# Swapping side chains on an antibody against a Microviridae nonstructural protein

The target, a nonstructural protein (or one domain of it) from unclassified Microviridae: MALLVFSVHDTKVGAYANPFFVRTRGEAVRSFSDACQDDSLPFKRHPGDYVLYLVGSWDETSGRIVGRETGPERVLGADEL

The starting antibody Fv: VH: EVQLVQSGAEVKKPGASVKVSCKASGYTFTDYLIHWVRQAPGQGLEWIGGINLKYDKTFYRRKFQGRVTMTADTSTSTVYMELSSLRSEDTAVYYCARTAEHSLTTLAYWGQGTLVTVSS VL: DVQVTQSPSSLSASVGDRVTITCRSSQSDKYPFIKIEISWYLHKPGKAPQLLIYEASTRASGVPDRFSGSGSGTDFTLTISSLQPEDFATYYCQQSLLFVLTFGQGTKVEIK

Folding the sequences together gives this model.
Amino acid sequence: MALLVFSVHDTKVGAYANPFFVRTRGEAVRSFSDACQDDSLPFKRHPGDYVLYLVGSWDETSGRIVGRETGPERVLGADEL
Amino acid sequence: EVQLVQSGAEVKKPGASVKVSCKASGYTFTDYLIHWVRQAPGQGLEWIGGINLKYDKTFYRRKFQGRVTMTADTSTSTVYMELSSLRSEDTAVYYCARTAEHSLTTLAYWGQGTLVTVSS
Amino acid sequence: DVQVTQSPSSLSASVGDRVTITCRSSQSDKYPFIKIEISWYLHKPGKAPQLLIYEASTRASGVPDRFSGSGSGTDFTLTISSLQPEDFATYYCQQSLLFVLTFGQGTKVEIK
Repeated sequence: MALLVFSVHDTKVGAYANPFFVRTRGEAVRSFSDACQDDSLPFKRHPGDYVLYLVGSWDETSGRIVGRETGPERVLGADEL
Repeated sequence: EVQLVQSGAEVKKPGASVKVSCKASGYTFTDYLIHWVRQAPGQGLEWIGGINLKYDKTFYRRKFQGRVTMTADTSTSTVYMELSSLRSEDTAVYYCARTAEHSLTTLAYWGQGTLVTVSS
Repeated sequence: DVQVTQSPSSLSASVGDRVTITCRSSQSDKYPFIKIEISWYLHKPGKAPQLLIYEASTRASGVPDRFSGSGSGTDFTLTISSLQPEDFATYYCQQSLLFVLTFGQGTKVEIK
């Protein structure tokens, strides 16, 4: 079983925030959605700037980190919430 | 070996614009971000914004949004910061700074600073 | 914008003293993709700032062992174990959060 690896892309800076590891796509979306409703963070103020991406997987039994062959997969933007 | 050499001091009147240059050498110009930071007399350091040269992206502190423009010329390895609608409180030393190898936000190498004086 | 508070604003010390400067972020760190990163800088009049510590505790290249950083979450500390004559300067912490940089107000370390 592998963990999925996600990151939030800041499109104004052109860079990815710290990656995080979850079992499912739904967990990543929930964490991102919760952050987008937090008034103390810039996601709610600047939703056009932030996009959640699936960047790869982590196999906890082999210790392998595997990126996606086609590059990061767009999951959803903060402006879609 | 890494060097950031800035343009010389400027004296400007309120309402004018200033454009400060920062020439980089000693590394691959587009591999690192350049940030701009200023210090007004008697004040602390204040972040203005930055430029991601690899993807040609600029990002500005909200306070400066609409008054600041950052550009680059890759053929001369030079970054520019232009601040418009100058006021007396914009009098400051302006620094360009390059990020550390392991960070997009840690400022490891700094230019010598450019004094911009805004006075009538 | 996120605030970063340094303490103290100034202090007087003698060569050989142990000096401790603190930095506190007002930002929450409860999401896994939100990480508060702290760097420390030394700044003398007429000179460019100098990076001392990054990632809270990693010394920059060429920075003496007497400088150390610690902390996590929202509270961070710079320690100078034995103050030297060249260490009289203003020290700044710098927070990084989602690529936004915020400097503390500075701590001026003066000779007693």

Antibody residues carry H: for the heavy chain or L: for the light chain, and target residues have no prefix. Numbering runs sequentially along each chain.

The site includes a stretch of strand and loop from V8 to F20, and a largely helical region from S31 to R45, with Y50 on a strand nearby. At the start, CDR-H2 meets V13 and G14, while CDR-L1 and CDR-L3 reach both regions. Every structure and change in binding here is computed, not measured. Each mutant is compared with the template, the best design so far.

## 1. L:T58N

Is L:T58N predicted to raise affinity, lower it or leave it alone? It comes out neutral. Neither threonine nor asparagine makes a lasting target contact from this CDR-L2 position, which probably explains the indifference. The template keeps threonine.

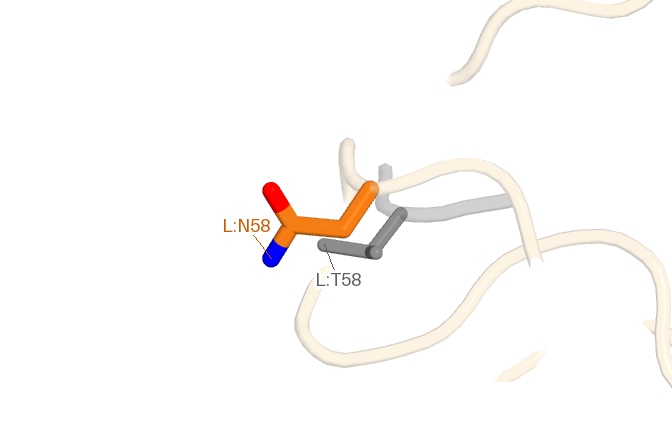
L:T58N, with the old side chain gray and the new one orange; target residues, blue in these close-ups, are too distant to appear. Only one of the repeated predictions is pictured each time, with dashes for its possible hydrogen bonds; the text goes by what most predictions agree on, which may be fewer bonds.

## 2. H:L33I and L:P32V

Do H:L33I and L:P32V make a stronger binder than the template? No, the prediction is weaker, and both are dropped. In CDR-H1, isoleucine grazes V13, where leucine had no stable contact. In CDR-L1, valine rests against F20 just as proline did. The contacts don't explain the loss, though proline's rigidity may help shape its loop.

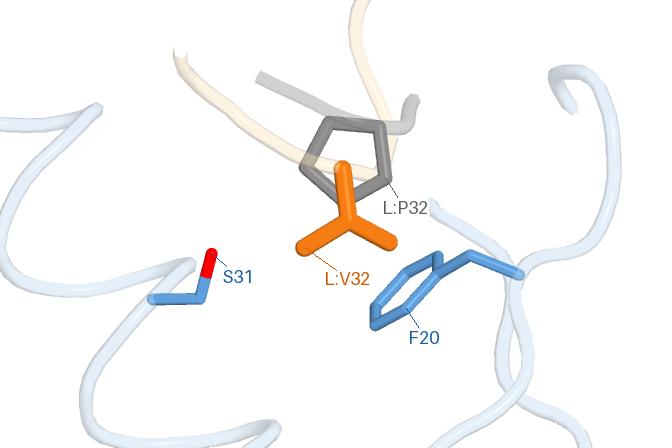
L:P32V beside target residues F20 and S31.

## 3. H:K57V and L:L98V

Is the mutant with H:K57V and L:L98V a poorer binder? Yes, it is predicted to be far poorer, so the template stands. H:K57 in CDR-H2 lies against V13, and L:L98 in CDR-L3 against P42 and F43. The mutant cannot be placed reliably on the target. Valine may be too short or awkwardly branched, but either swap could be responsible.

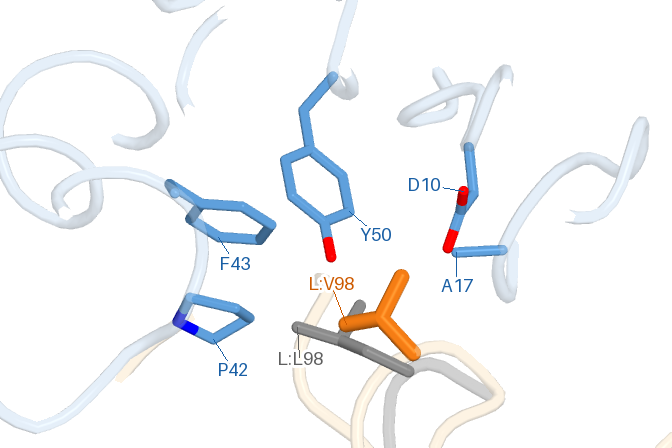
L:L98V with target residues A17, P42, F43 and Y50.

## 4. L:F99H

Tighter, looser or the same with L:F99H? Modelled binding is looser. This CDR-L3 phenylalanine spreads across D10, V13, A15, Y16 and A17, while histidine retains only V13 and A15. A smaller, more polar ring seems to cover this stretch less well, and phenylalanine stays.

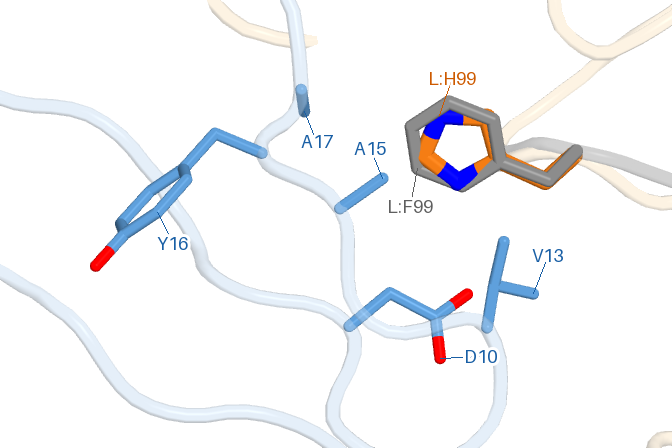
L:F99H against target residues D10, V13, A15, Y16 and A17.

## 5. H:K57L and L:L98M

Do H:K57L and L:L98M enhance affinity, reduce it or make no difference? They enhance predicted affinity, and both enter the template.

Methionine trades leucine's contact with P42 for A17 and Y50 while keeping F43, suggesting that a longer, flexible side chain reaches farther into this hydrophobic patch. On the heavy chain, H:L57 meets K12 where lysine met V13, and H:F59 picks up K12 too. Removing a positive charge near K12 might help, but neither swap can take the credit alone.

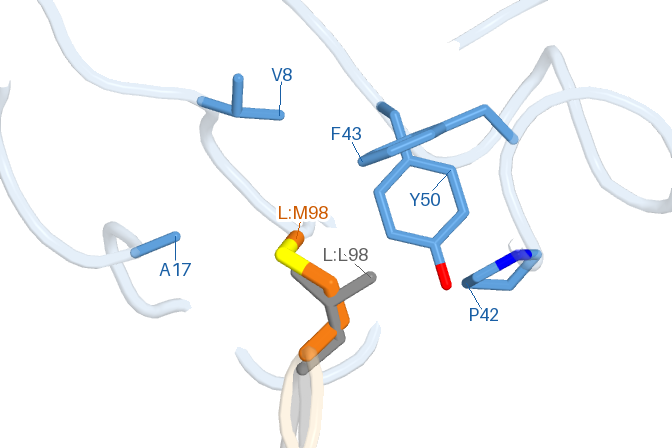
L:L98M among target residues V8, A17, P42, F43 and Y50.

## 6. H:Y55I

Does H:Y55I strengthen binding over the new template? No, computed binding weakens, so tyrosine remains. The CDR-H2 tyrosine only brushes G14, whereas isoleucine sits more fully against it. That added contact leaves the loss unexplained.

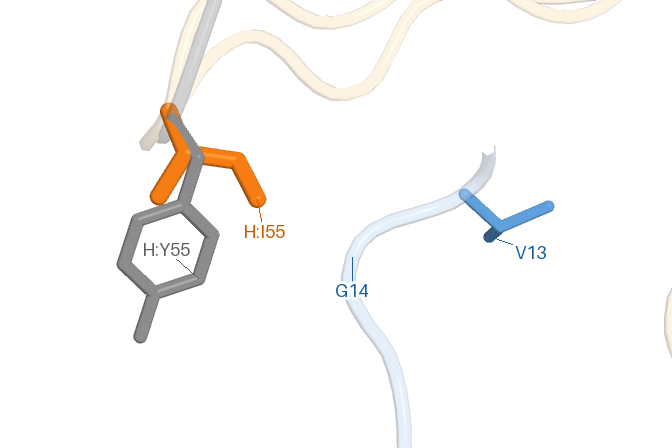
H:Y55I next to target residues V13 and G14.

## 7. H:L57E and L:Y31F

Do H:L57E and L:Y31F give a poorer binder? Yes, much poorer in the prediction, and neither is kept. Glutamate gives up leucine's contact with K12 and forms no steady salt bridge in return. In CDR-L1, phenylalanine still lies along D34, A35, D38 and L41, but lacks the hydroxyl that hydrogen-bonds to D38. Either loss could matter.

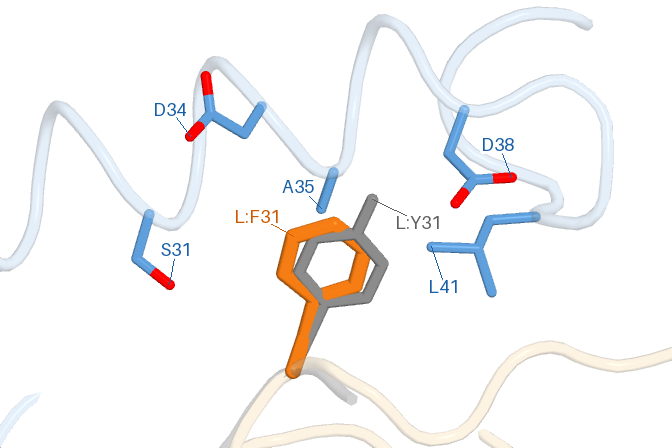
L:Y31F alongside target residues D34, A35, D38 and L41.

## 8. H:F59G and L:P32L

What is the verdict on H:F59G with L:P32L: tighter, looser or unchanged? Predicted binding is far looser, and the template stays.

The CDR-H2 ring covers K12 and V13, while glycine leaves just a faint touch on K12. Leucine keeps proline's contact with F20, but the backbone hydrogen bond to N18 disappears, as does the contact between L:K35 and N18. Both chains lose interactions, so the cost may be shared.

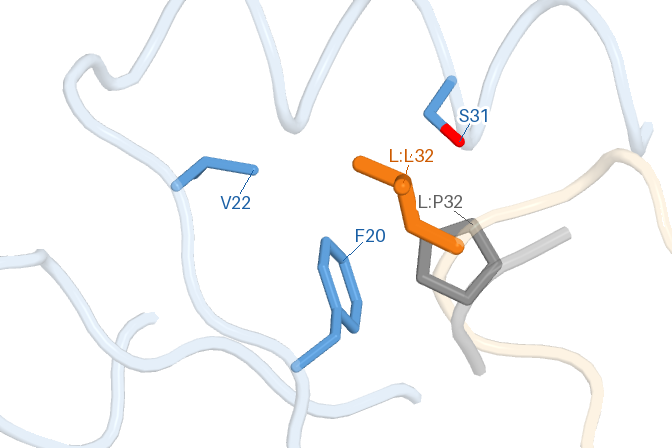
L:P32L near target residues F20, V22 and S31.

## 9. L:K30R and L:F99M

Is the pairing of L:K30R and L:F99M affinity-enhancing, affinity-reducing or neutral? It sharply reduces computed affinity and is set aside. In CDR-L1, arginine skims D38 much as lysine does. Methionine holds only V13 out of phenylalanine's broad footprint, although H:L57 also gains V13. The missing ring is the likelier cause, in line with L:F99H.

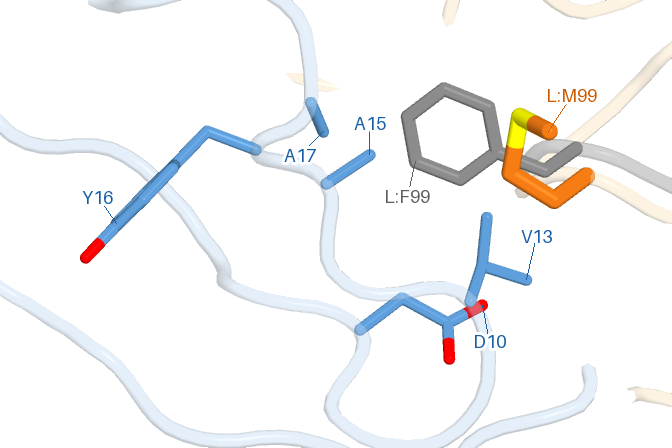
L:F99M facing target residues D10, V13, A15, Y16 and A17.

## 10. L:M98Y and L:F99L

Is the mutant carrying L:M98Y and L:F99L a stronger binder? No, it is expected to be far weaker, and both swaps are discarded. The template's pair spans D10, V13, A15 to A17, F43 and Y50, whereas the mutant has no trustworthy bound arrangement. Tyrosine might crowd methionine's niche, and leucine might cover too little surface.

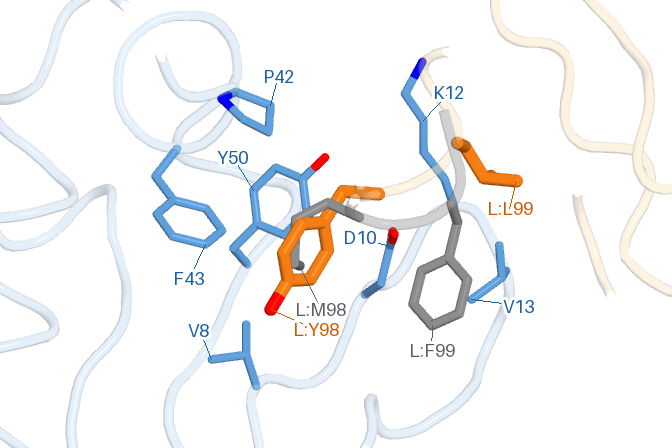
L:M98Y and L:F99L with target residues including D10, V13, F43 and Y50.

## 11. H:L57I

Does H:L57I make the antibody a poorer binder? Yes, by a wide predicted margin, so leucine stays. Isoleucine keeps the contact with K12 and adds V13, so the contacts offer no explanation. Branching next to the backbone may suit this CDR-H2 position badly, which would also fit the earlier mutant containing H:K57V.

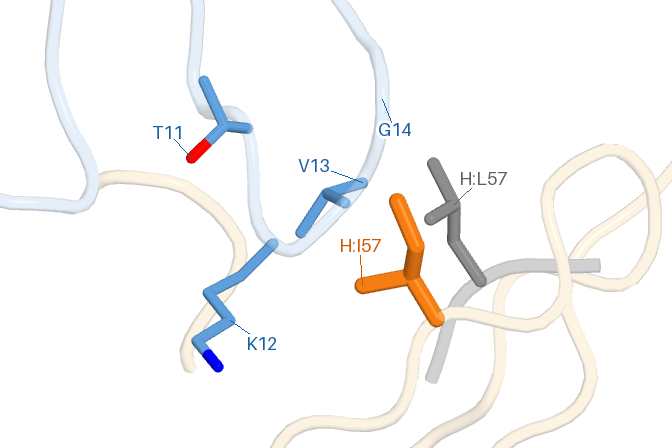
H:L57I beside target residues T11, K12, V13 and G14.

## 12. L:F33L

Does L:F33L tighten binding, loosen it or leave it the same? Modelled binding is about the same, and the template keeps phenylalanine. From CDR-L1, leucine loses V8 but still nestles among F20, S31, F32, A35 and F43. Nearby, L:E37 gains a hydrogen bond to N18 and L:P32 leaves F20. A smaller hydrophobic side chain appears sufficient for this pocket.

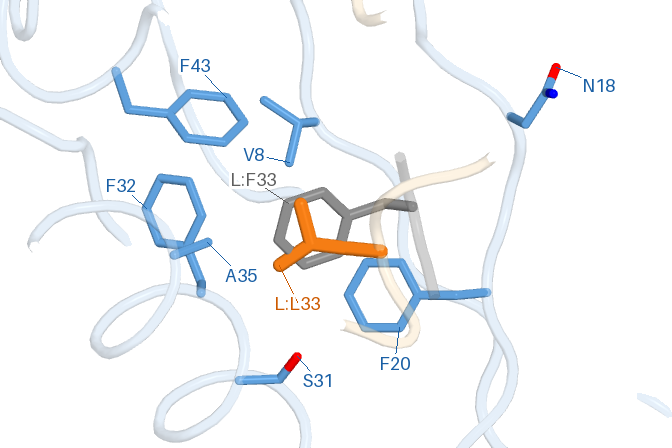
L:F33L among target residues including V8, F20, F32, A35 and F43.

## 13. H:L33F and L:I34L

Do H:L33F and L:I34L move affinity up, down or not at all? Predicted affinity goes up, and both join the template.

Phenylalanine settles against V13, which leucine scarcely reached, while L:L34 keeps isoleucine's partners, L41 and F43. Elsewhere, H:N52 gains a hydrogen bond to the G14 backbone, H:L57 meets V13 and L:L97 meets P42. In exchange, H:F59 loses K12, L:P32 loses F20 and L:Q27 loses its hydrogen bond to S40. Fuller burial of V13 is a plausible benefit, though the two swaps cannot be separated.

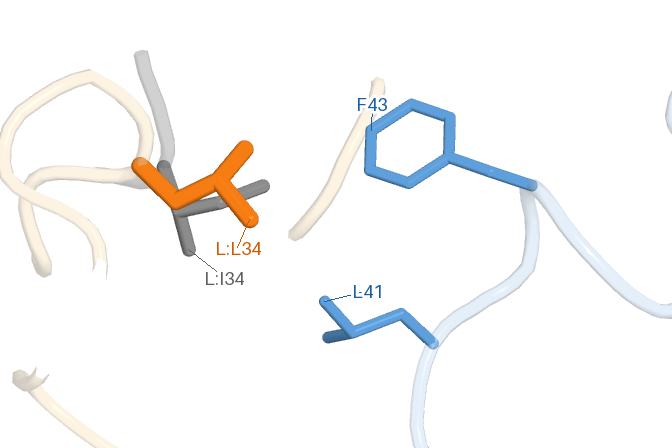
L:I34L against target residues L41 and F43.

## 14. L:V100R

Is L:V100R a stronger binder than this template? Yes, it is predicted to be stronger, and arginine is carried forward. Valine makes no consistent target contact from this CDR-L3 position, but the long, positively charged arginine forms a salt bridge with D10. That pairing apparently outweighs a lost contact between L:M98 and P42.

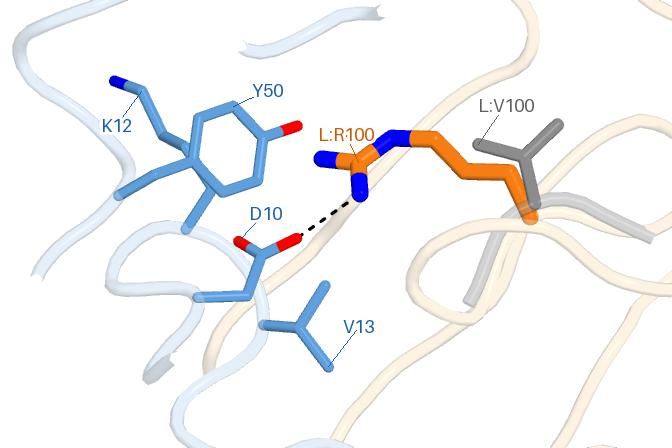
L:V100R with target residues D10, K12, V13 and Y50.

## 15. L:M98V and L:F99I

Is binding poorer with L:M98V and L:F99I? Yes, computed binding is far poorer, and neither swap is adopted. In the template, L:M98 touches V8, A17, F43 and Y50, and L:F99 retains its broad footprint. The mutant's position on the target is too uncertain to assign contacts. Shorter, branched side chains probably cannot supply the same reach and coverage.

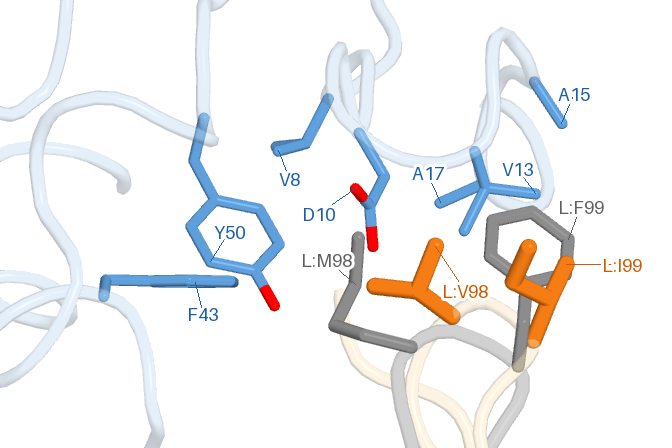
L:M98V and L:F99I with target residues including V8, V13, A17, F43 and Y50.

## What this target wants from a binder

The best design is mutant 14, which carries H:L33F, H:K57L, L:I34L, L:L98M and L:V100R. It is predicted to bind far better than the start, with a confidently modelled interface.

Its sequence: VH: EVQLVQSGAEVKKPGASVKVSCKASGYTFTDYFIHWVRQAPGQGLEWIGGINLKYDLTFYRRKFQGRVTMTADTSTSTVYMELSSLRSEDTAVYYCARTAEHSLTTLAYWGQGTLVTVSS VL: DVQVTQSPSSLSASVGDRVTITCRSSQSDKYPFLKIEISWYLHKPGKAPQLLIYEASTRASGVPDRFSGSGSGTDFTLTISSLQPEDFATYYCQQSLMFRLTFGQGTKVEIK

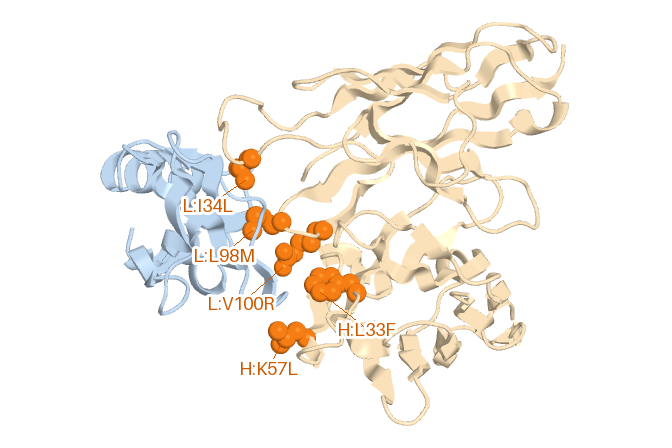
The final complex, with the target pale blue, the antibody pale orange and the side chains that differ from the start as orange spheres.

The predictions favor a largely hydrophobic interface supported by well-placed polar groups. In CDR-L3, that means flexible methionine at L:98 reaching toward F43 and Y50, phenylalanine at L:99 lying across V13 and A15 to A17, and arginine at L:100 pairing with D10.

Around V13, they favor phenylalanines at H:33 and H:59 and leucine at H:57, with H:N52 bonding to the target backbone and tyrosine retained at H:55. In CDR-L1, they favor tyrosine at L:31 bonding to D38, proline at L:32, phenylalanine or leucine at L:33, and leucine at L:34. Preferences drawn only from paired swaps, including those at H:33, H:59, L:31, L:32, L:34 and L:98, are less certain.

The predictions argue against replacing the phenylalanine at L:99, putting isoleucine at H:55 or H:57 and, more tentatively, using valine at L:98 or glycine at H:59. Hydrophobicity alone seems insufficient here, since even moving a side chain's branch point can sharply weaken predicted binding.